Engineer: The target is a TetR-family bacterial regulatory protein from Pseudovibrio: MTKKRLAPEDWFIAGFEALAKSGPAGLKVEPIARDLQTTKGSFYWHFKDLSHFKKALLERWRVLATEDVIASVQEVGTGGDRLVALTQKATTATGDLASLKIETTIREWARHDELAAETMAQIDAHRIKYVFDALEYEGPDKQTRAQLIYAAHLGLKLLRVSAGIKGRAERHMLLNLLKIGEDNVHLQDK

The starting binder is a nanobody: QVQLVESGGGLVQAGDSLTLSCAASGRTFSIRTMGWFRQHPGKEREFVASIHWSLGLTYYADSVKGRFTISRDDVKNMVYLQMNSLKPEDTAVYYCAARNIPSGSRGAEDYDYWGQGTQVTVSS

Backbone model:
């Protein structure tokens, strides 16, 4: 950039790339500045120190992982339609793998870092609430069903990486077993 | 050194869909962000969409959100622009651009490599 100052978002994207490649140990000012073809001085224009940057990066991830995803499906409809759209989006091959690698890295980081742990707790709570609100079921176990759907989603994302399982049939079977969508669907027990 | 070649432009009717493609060749491992810009007659190039190569994060101009989708195929070194619900005001020369910095910049001056452009014309 000929004389144009980089924005905080430029540093966040490079930070996510470093996380995906090398984990939290990759969050170092000089290597990231090199990737951005800029200087350490440019970093300190935006961030007091590395600790400030890590905090801001985690907050940026929280927004991307919750608010941006929710906004992208809101035009699909309400309730069950949103849940189906999220299920279908989770089976696409592109983008999801990079996002999964960032998130699994942050979950591992959270085992030893209080701020990362708080960030993932906020993301998980927000996503469970989204699933809860999208369910058209109103029985006494609605919260438990939302938690199971979310847990299955997390597990299927990991199995996509390790076992190549795309998860479409598994998600649809779970929704059928939980009788979501008010169909009273017939169970397949044969 | 990176070369970009657009394809898929043409004449379509309002409401139609069209997919633009951009093939990247040369030192493609240096590409960190790819984008689409367009230039209306007598105007400066304006940002349409961008995608971060390894993370897949996308950014869109407000005028095309919900209608246009940028995507990539990192095996074929291709980027695509799916344009749905085309309007006469979408008529422009569309340019593929690439950047060595992992940023979703909206400024044309921030992009290092450019294609020759492909004409999209949307008739009433």
């Amino acid at each position: 950039m000929t004389k144009k100052r980089l924005a905080p978002e430029d540093w966040f994207i490079a930070g996510f790339e470093a996380l995906a490649k090398s984990g939290p140990a990759g969050l170092k000012v000089e290597p990231i500045a090199r990737d951005l073809q800029t200087t350490k001085g440019s970093f300190y224009w935006h961030f007091k120190d590395l600790s400030h940057f890590k905090k801001a990066l985690l907050e940026r991830w929280r927004v991307l992982a919750t608010e941006d995803v929710i906004a992208s499906v809101q035009e699909v409809g309400t309730g069950g339609d949103r849940l189906v759209a999220l299920t279908q989006k989770a089976t696409t091959a592109t983008g999801d793998l990079a996002s999964l690698k960032i998130e699994t890295t942050i979950r591992e980081w959270a085992r030893h870092d209080e701020l990362a742990a708080e960030t993932m707790a906020q993301i998980d709570a927000h996503r469970i609430k989204y699933v809860f609100d999208a369910l058209e079921y109103e029985g006494p176990d609605k919260q438990t069903r939302a938690q199971l759907i979310y847990a299955a989603h997390l597990g299927l994302k990991l199995l996509r990486v390790s076992a190549g399982i795309k998860g479409r049939a598994e998600r649809h079977m779970l929704l059928n077993l939980l009788k979501i969508g008010e169909d009273n669907v017939h169970l397949q027990d044969k | 050194q990176v070369q970009l070649v657009e394809s898929g432009g043409g004449l379509v009717q309002a409401g139609d869909s069209l997919t633009l493609s951009c093939a990247a060749s040369g030192r493609t491992f240096s590409i960190r962000t790819m984008g689409w810009f367009r230039q209306h007659p007598g105007k400066e190039r304006e940002f349409v969409a961008s995608i971060h190569w390894s993370l897949g994060l996308t950014y869109y101009a407000d005028s095309v959100k919900g209608r246009f989708t940028i995507s990539r195929d990192d095996v074929k070194n291709m980027v695509y622009l799916q344009m749905n619900s085309l309007k006469p005001e979408d008529t422009a020369v569309y340019y593929c651009a690439a950047r060595n910095i992992p940023s979703g910049s909206r400024g044309a001056e921030d992009y290092d490599y450019w294609g020759q452009g492909t004409q999209v014309t949307v008739s009433s």

How does it sit?

Analyst: All structures and binding effects here are computed, not measured. Numbering runs sequentially along each chain. In the binder's CDR1, R32 forms salt bridges with target E17 and D35. In CDR2, H52 rests against target I13 and E17, L55 against F16, E17, A98 and I102, and Y59 hydrogen-bonds to E9. In CDR3, I101 and P102 cover target L36, while S103 hydrogen-bonds to D10. These target residues all lie in helices.

Engineer: Binder Y111, in CDR3, has no steady target contact. Does Y111W make the binder less sticky?

Analyst: No, it is predicted to become stickier, and this variant becomes the baseline. W111 has no steady contact either, but the backbones of binder G104 and S105 gain hydrogen bonds to target D10. The larger ring may act by repositioning the loop.

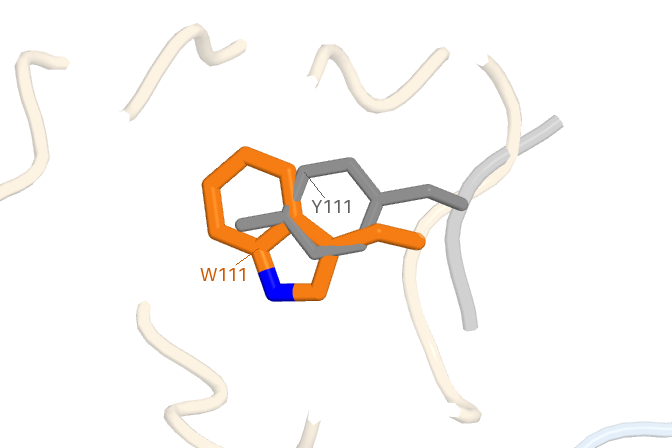
Y111W, with the old side chain gray and the new one orange; target residues, otherwise blue, are too distant to appear. Each close-up shows one of several predicted models, with close polar atoms joined by dashes; the discussion ignores those that don't recur across predictions.

Engineer: Binder I101 lies against target L36 and Q37. How does I101L bind compared with the baseline?

Analyst: More tightly, by prediction, so it is carried forward. L101 meets target K4 and L6 instead. Binder R32 gains a hydrogen bond to the target's D35 backbone, H52 gains one to E17, and P102 leans on D10, although the G104 and S105 bonds disappear. Moving the side chain's branch outward probably lets the interface settle differently.

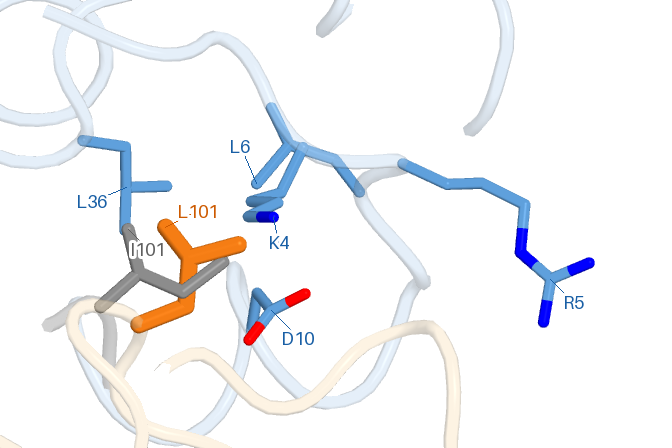
I101L near target K4, L6 and L36, with the old binder overlaid on the new pose.

Engineer: Binder G104, in CDR3, now has no stable contact. Does G104K give the target a stronger partner?

Analyst: No, an equivalent one in the predictions, so glycine stays. The lysine finds no lasting partner, which may be why its charge adds nothing.

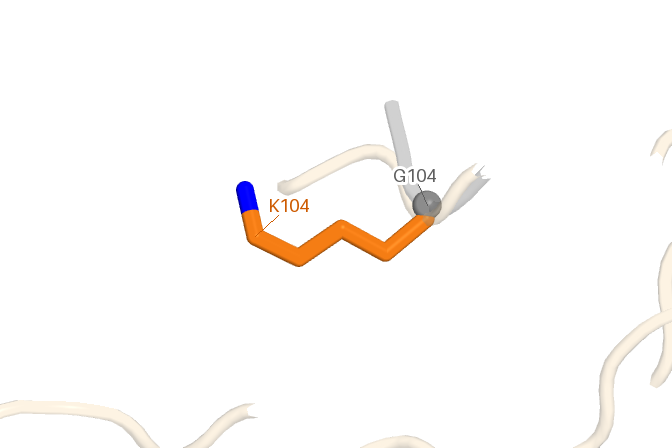
G104K, with no target residue near enough to show.

Engineer: Binder L55 touches target F16, E17, A98 and I102. Verdict on L55F?

Analyst: Detrimental to predicted binding, so leucine stays. F55 keeps target E17 and A98 and reaches A20, but loses F16 and I102. A rigid ring seems to fit this hydrophobic patch less well.

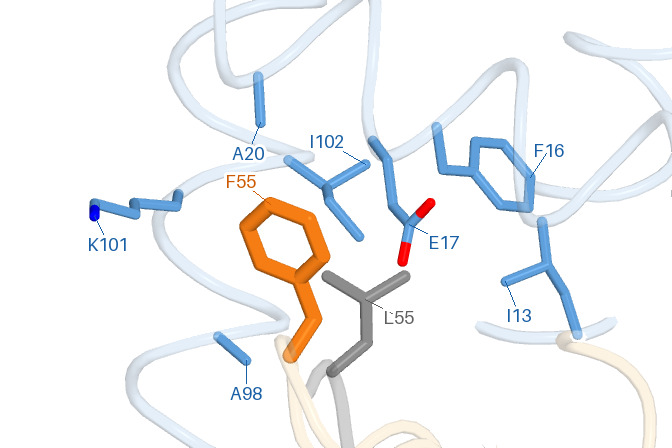
L55F among target F16, E17, A20, A98 and I102.

Engineer: Binder D110, in CDR3, forms a salt bridge with target R5. Is the D110I variant less sticky?

Analyst: Yes, less sticky as modelled, and it is dropped. Isoleucine still touches R5 but cannot pair with its charge, the likely cost.

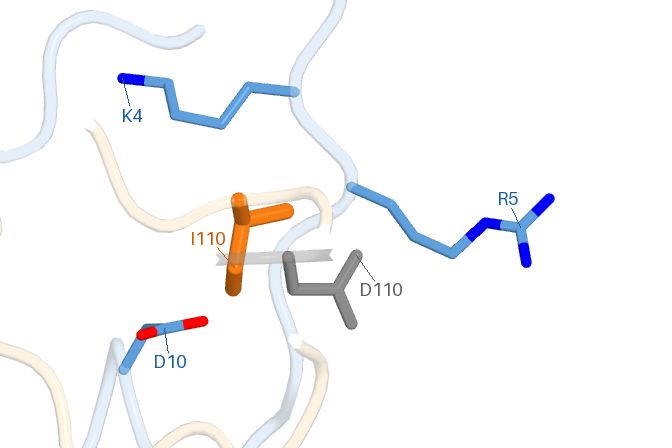
D110I beside target K4, R5 and D10.

Engineer: Binder F29, in CDR1, has no steady contact. In CDR2, S54 hydrogen-bonds to target E17, and L57 grazes I13, F16, L64 and S99. Describe how F29S+S54R+L57F binds.

Analyst: It is expected to bind about as the baseline does, and is not kept. S29 makes no steady contact, R54 only brushes target E17, and F57 nestles against F16, W61, L64 and I102. Added packing may offset the lost hydrogen bond, but the mutations' effects cannot be separated.

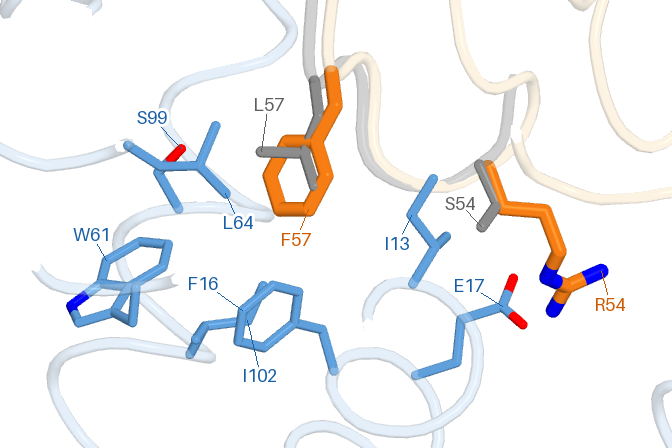
L57F and S54R with target F16, E17, W61, L64 and I102.

Engineer: Binder L101 rests on target K4 and L6. Does L101F make a stronger partner?

Analyst: No, a weaker one by prediction, so L101 remains. Phenylalanine holds target L6 but loses K4, suggesting that shape matters more than bulk here.

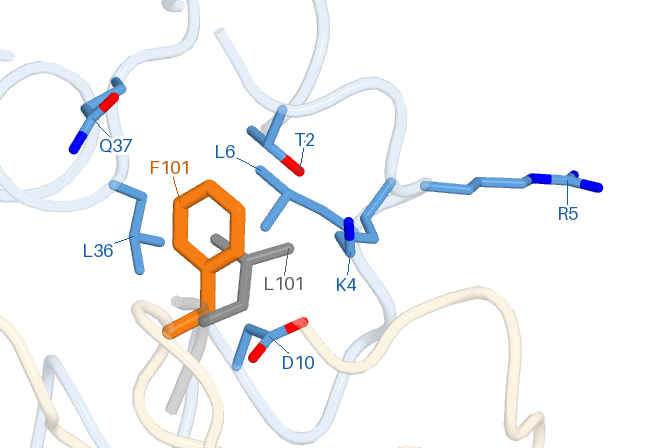
L101F near target K4, L6 and L36.

Engineer: Binder S103 sits against target E9 and D10, hydrogen-bonding to D10 through both side chain and backbone. Verdict on S103L?

Analyst: Strongly detrimental to computed binding, and discarded. L103 merely skims target D10 and I13. Binder L101 slips from target L6 to L36, P102 leaves D10, and R32 loses its bond to the D35 backbone. A small hydroxyl side chain probably anchors the loop on D10's carboxylate in a way leucine cannot.

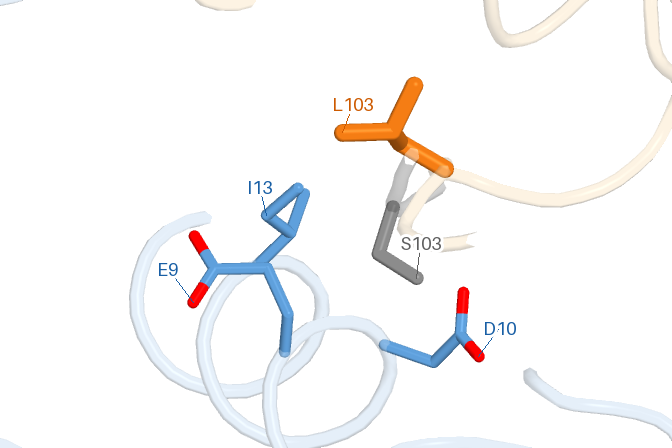
S103L beside target E9, D10 and I13.

Engineer: Binder D112, in CDR3, makes a salt bridge with target K4. Does D112L reduce stickiness?

Analyst: No, predicted stickiness is about equal, and the baseline stands. L112 has no steady contact. The bridge may be worth little because K4 sits in a loop that could be mobile and exposed to water.

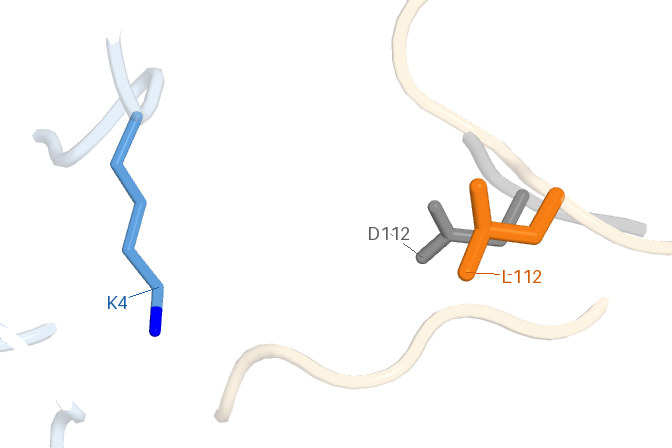
D112L with target K4.

Engineer: Binder L57 lightly touches target I13, F16, L64 and S99, L101 meets K4 and L6, and G104 has no steady partner. How does L57F+L101I+G104Y compare?

Analyst: It is modelled to bind more weakly than the baseline, and is set aside. The pose shifts: F57 contacts target F16 and L64, I101 returns to L36 and Q37, and Y104 grazes D10. Binder P102 trades target D10 for A14, S103 leaves E9, and R32 loses its bond to the D35 backbone. Undoing I101L plausibly contributes, though this variant does not isolate it.

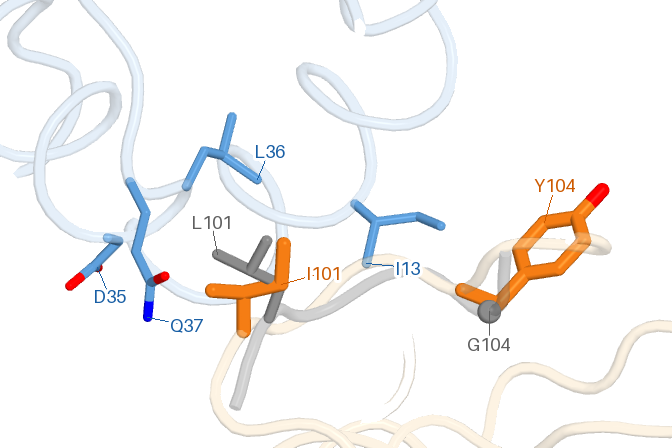
L101I and G104Y near target I13, D35, L36 and Q37, with the old binder overlaid on the new pose.

Engineer: Binder H52 lies against target I13 and E17, both H52 and S54 hydrogen-bond to E17, and L57 has the same light contacts. Does H52E+S54R+L57F give the target a stronger partner?

Analyst: Yes, a stronger one in the predictions, and it becomes the baseline. E52 keeps only target I13, F57 rests on F16, and R54 now lies along E17, forming salt bridges with E17 and D35. The earlier variant with S54R+L57F lacks those bridges, so replacing H52 may free E17 for the arginine. Still, the gain belongs to the combination.

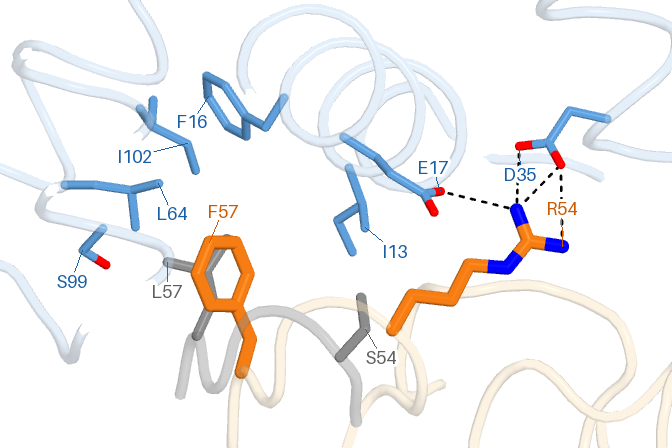
L57F and S54R with target F16, E17 and D35.

Engineer: Binder L55 now contacts target F16, E17 and A98, L101 contacts L6 and D10, and N100, in CDR3, has no steady contact. Verdict on L55D+N100T+L101A?

Analyst: Severely detrimental to predicted binding, so the baseline holds. The variant cannot be placed reliably on the target, leaving no contacts to interpret. Removing both leucines and putting an acid near target E17 could each hurt.

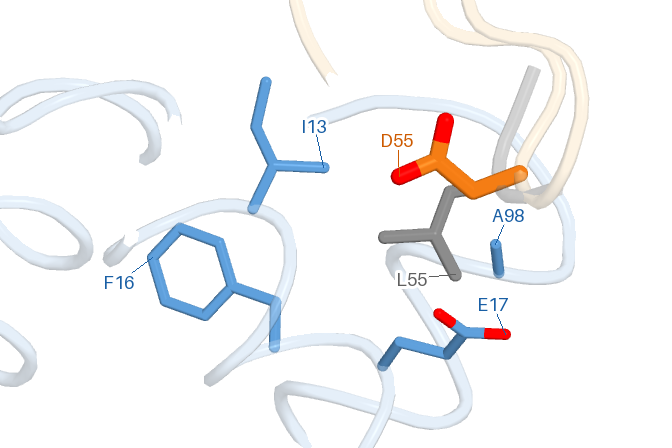
L55D near target I13, F16, E17 and A98, with the variant overlaid on the earlier design's pose.

Engineer: Binder R54 bridges target E17 and D35. Does R54L leave the binder less sticky?

Analyst: Yes, far less sticky as computed, so arginine stays. The pose moves, and L54 touches target I13, E17 and A98 without the bridges. Binder R99, in CDR3, also loses its salt bridge to target D10, L55 leaves E17, and R32 loses its bond to the D35 backbone. Charge pairing at position 54 apparently holds this arrangement together.

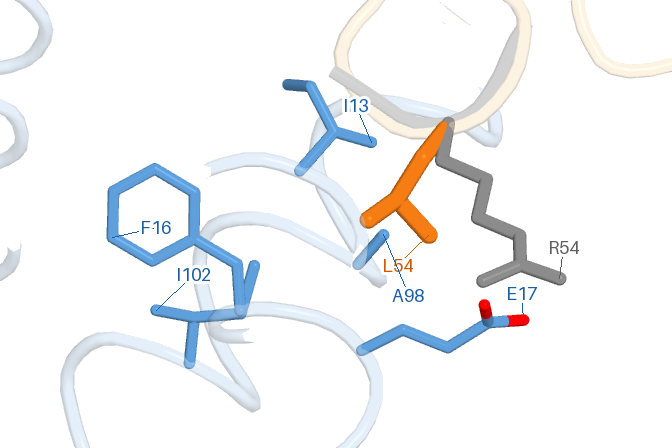
R54L near target I13, E17 and A98, with the old binder overlaid on the new pose.

Engineer: Binder R106, in CDR3, makes no lasting contact. Describe how R106P binds.

Analyst: Much as the baseline does, by prediction, and it is not adopted. Proline makes no lasting contact either. Binder F57 picks up target I102, evidently too little to matter.

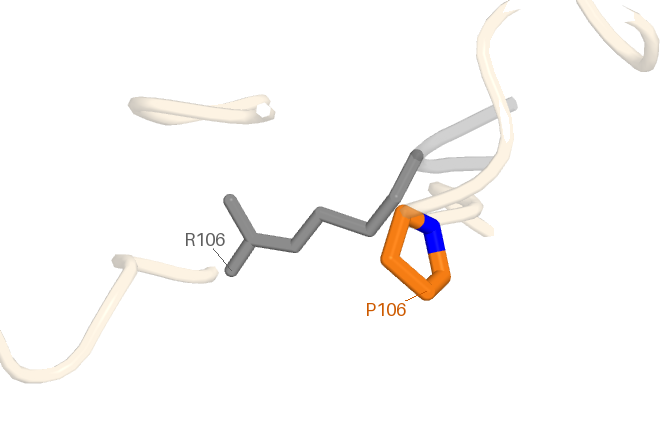
R106P, with no target residue within drawing range.

Engineer: Binder F29 still has no steady contact. Verdict on F29S alone?

Analyst: Neutral for modelled binding, so F29 stays. Serine also finds no partner, consistent with a position outside the interface.

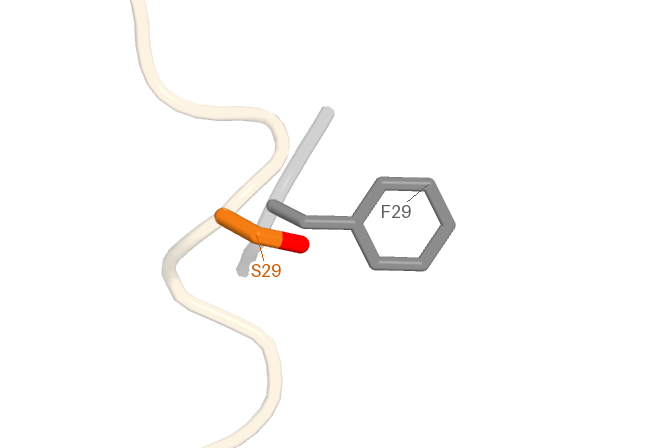
F29S, with no target residue close enough to appear.

Engineer: Which design is best overall?

Analyst: The one carrying H52E+S54R+L57F+I101L+Y111W. It is predicted to bind far better than the start, with moderate confidence in its interface: QVQLVESGGGLVQAGDSLTLSCAASGRTFSIRTMGWFRQHPGKEREFVASIEWRLGFTYYADSVKGRFTISRDDVKNMVYLQMNSLKPEDTAVYYCAARNLPSGSRGAEDWDYWGQGTQVTVSS

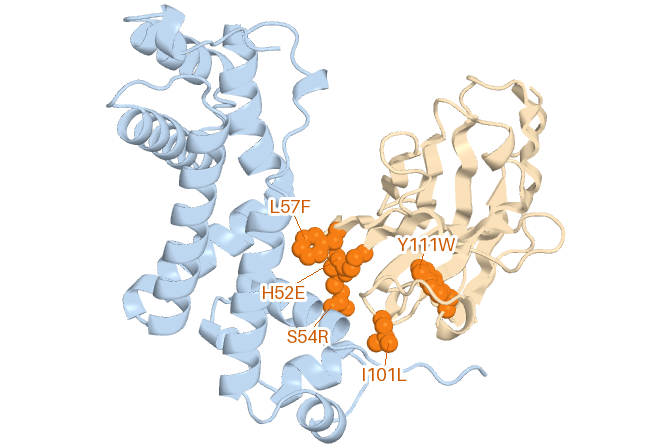
The whole final complex, with the target pale blue, the binder pale orange and the mutated side chains as orange spheres.

Engineer: What does this target want from a binder?

Analyst: The predictions favor complementary partners for its acids: binder R32 and R54 for target E17 and D35, and binder R99 and the small, hydrogen-bonding S103 for target D10. R54 makes its bridges in the company of binder E52 and F57. For packing, they favor binder L55 and F57 against target F16, binder L101 against L6, and binder P102 against I13 and L36. They also favor keeping binder D110 acidic, and tryptophan at 111, which seems to help indirectly.

They disfavor phenylalanine at binder positions 55 or 101, and aliphatic replacements for R54, S103 or D110. The single mutations tried at binder positions 29, 104, 106 and 112 make little predicted difference.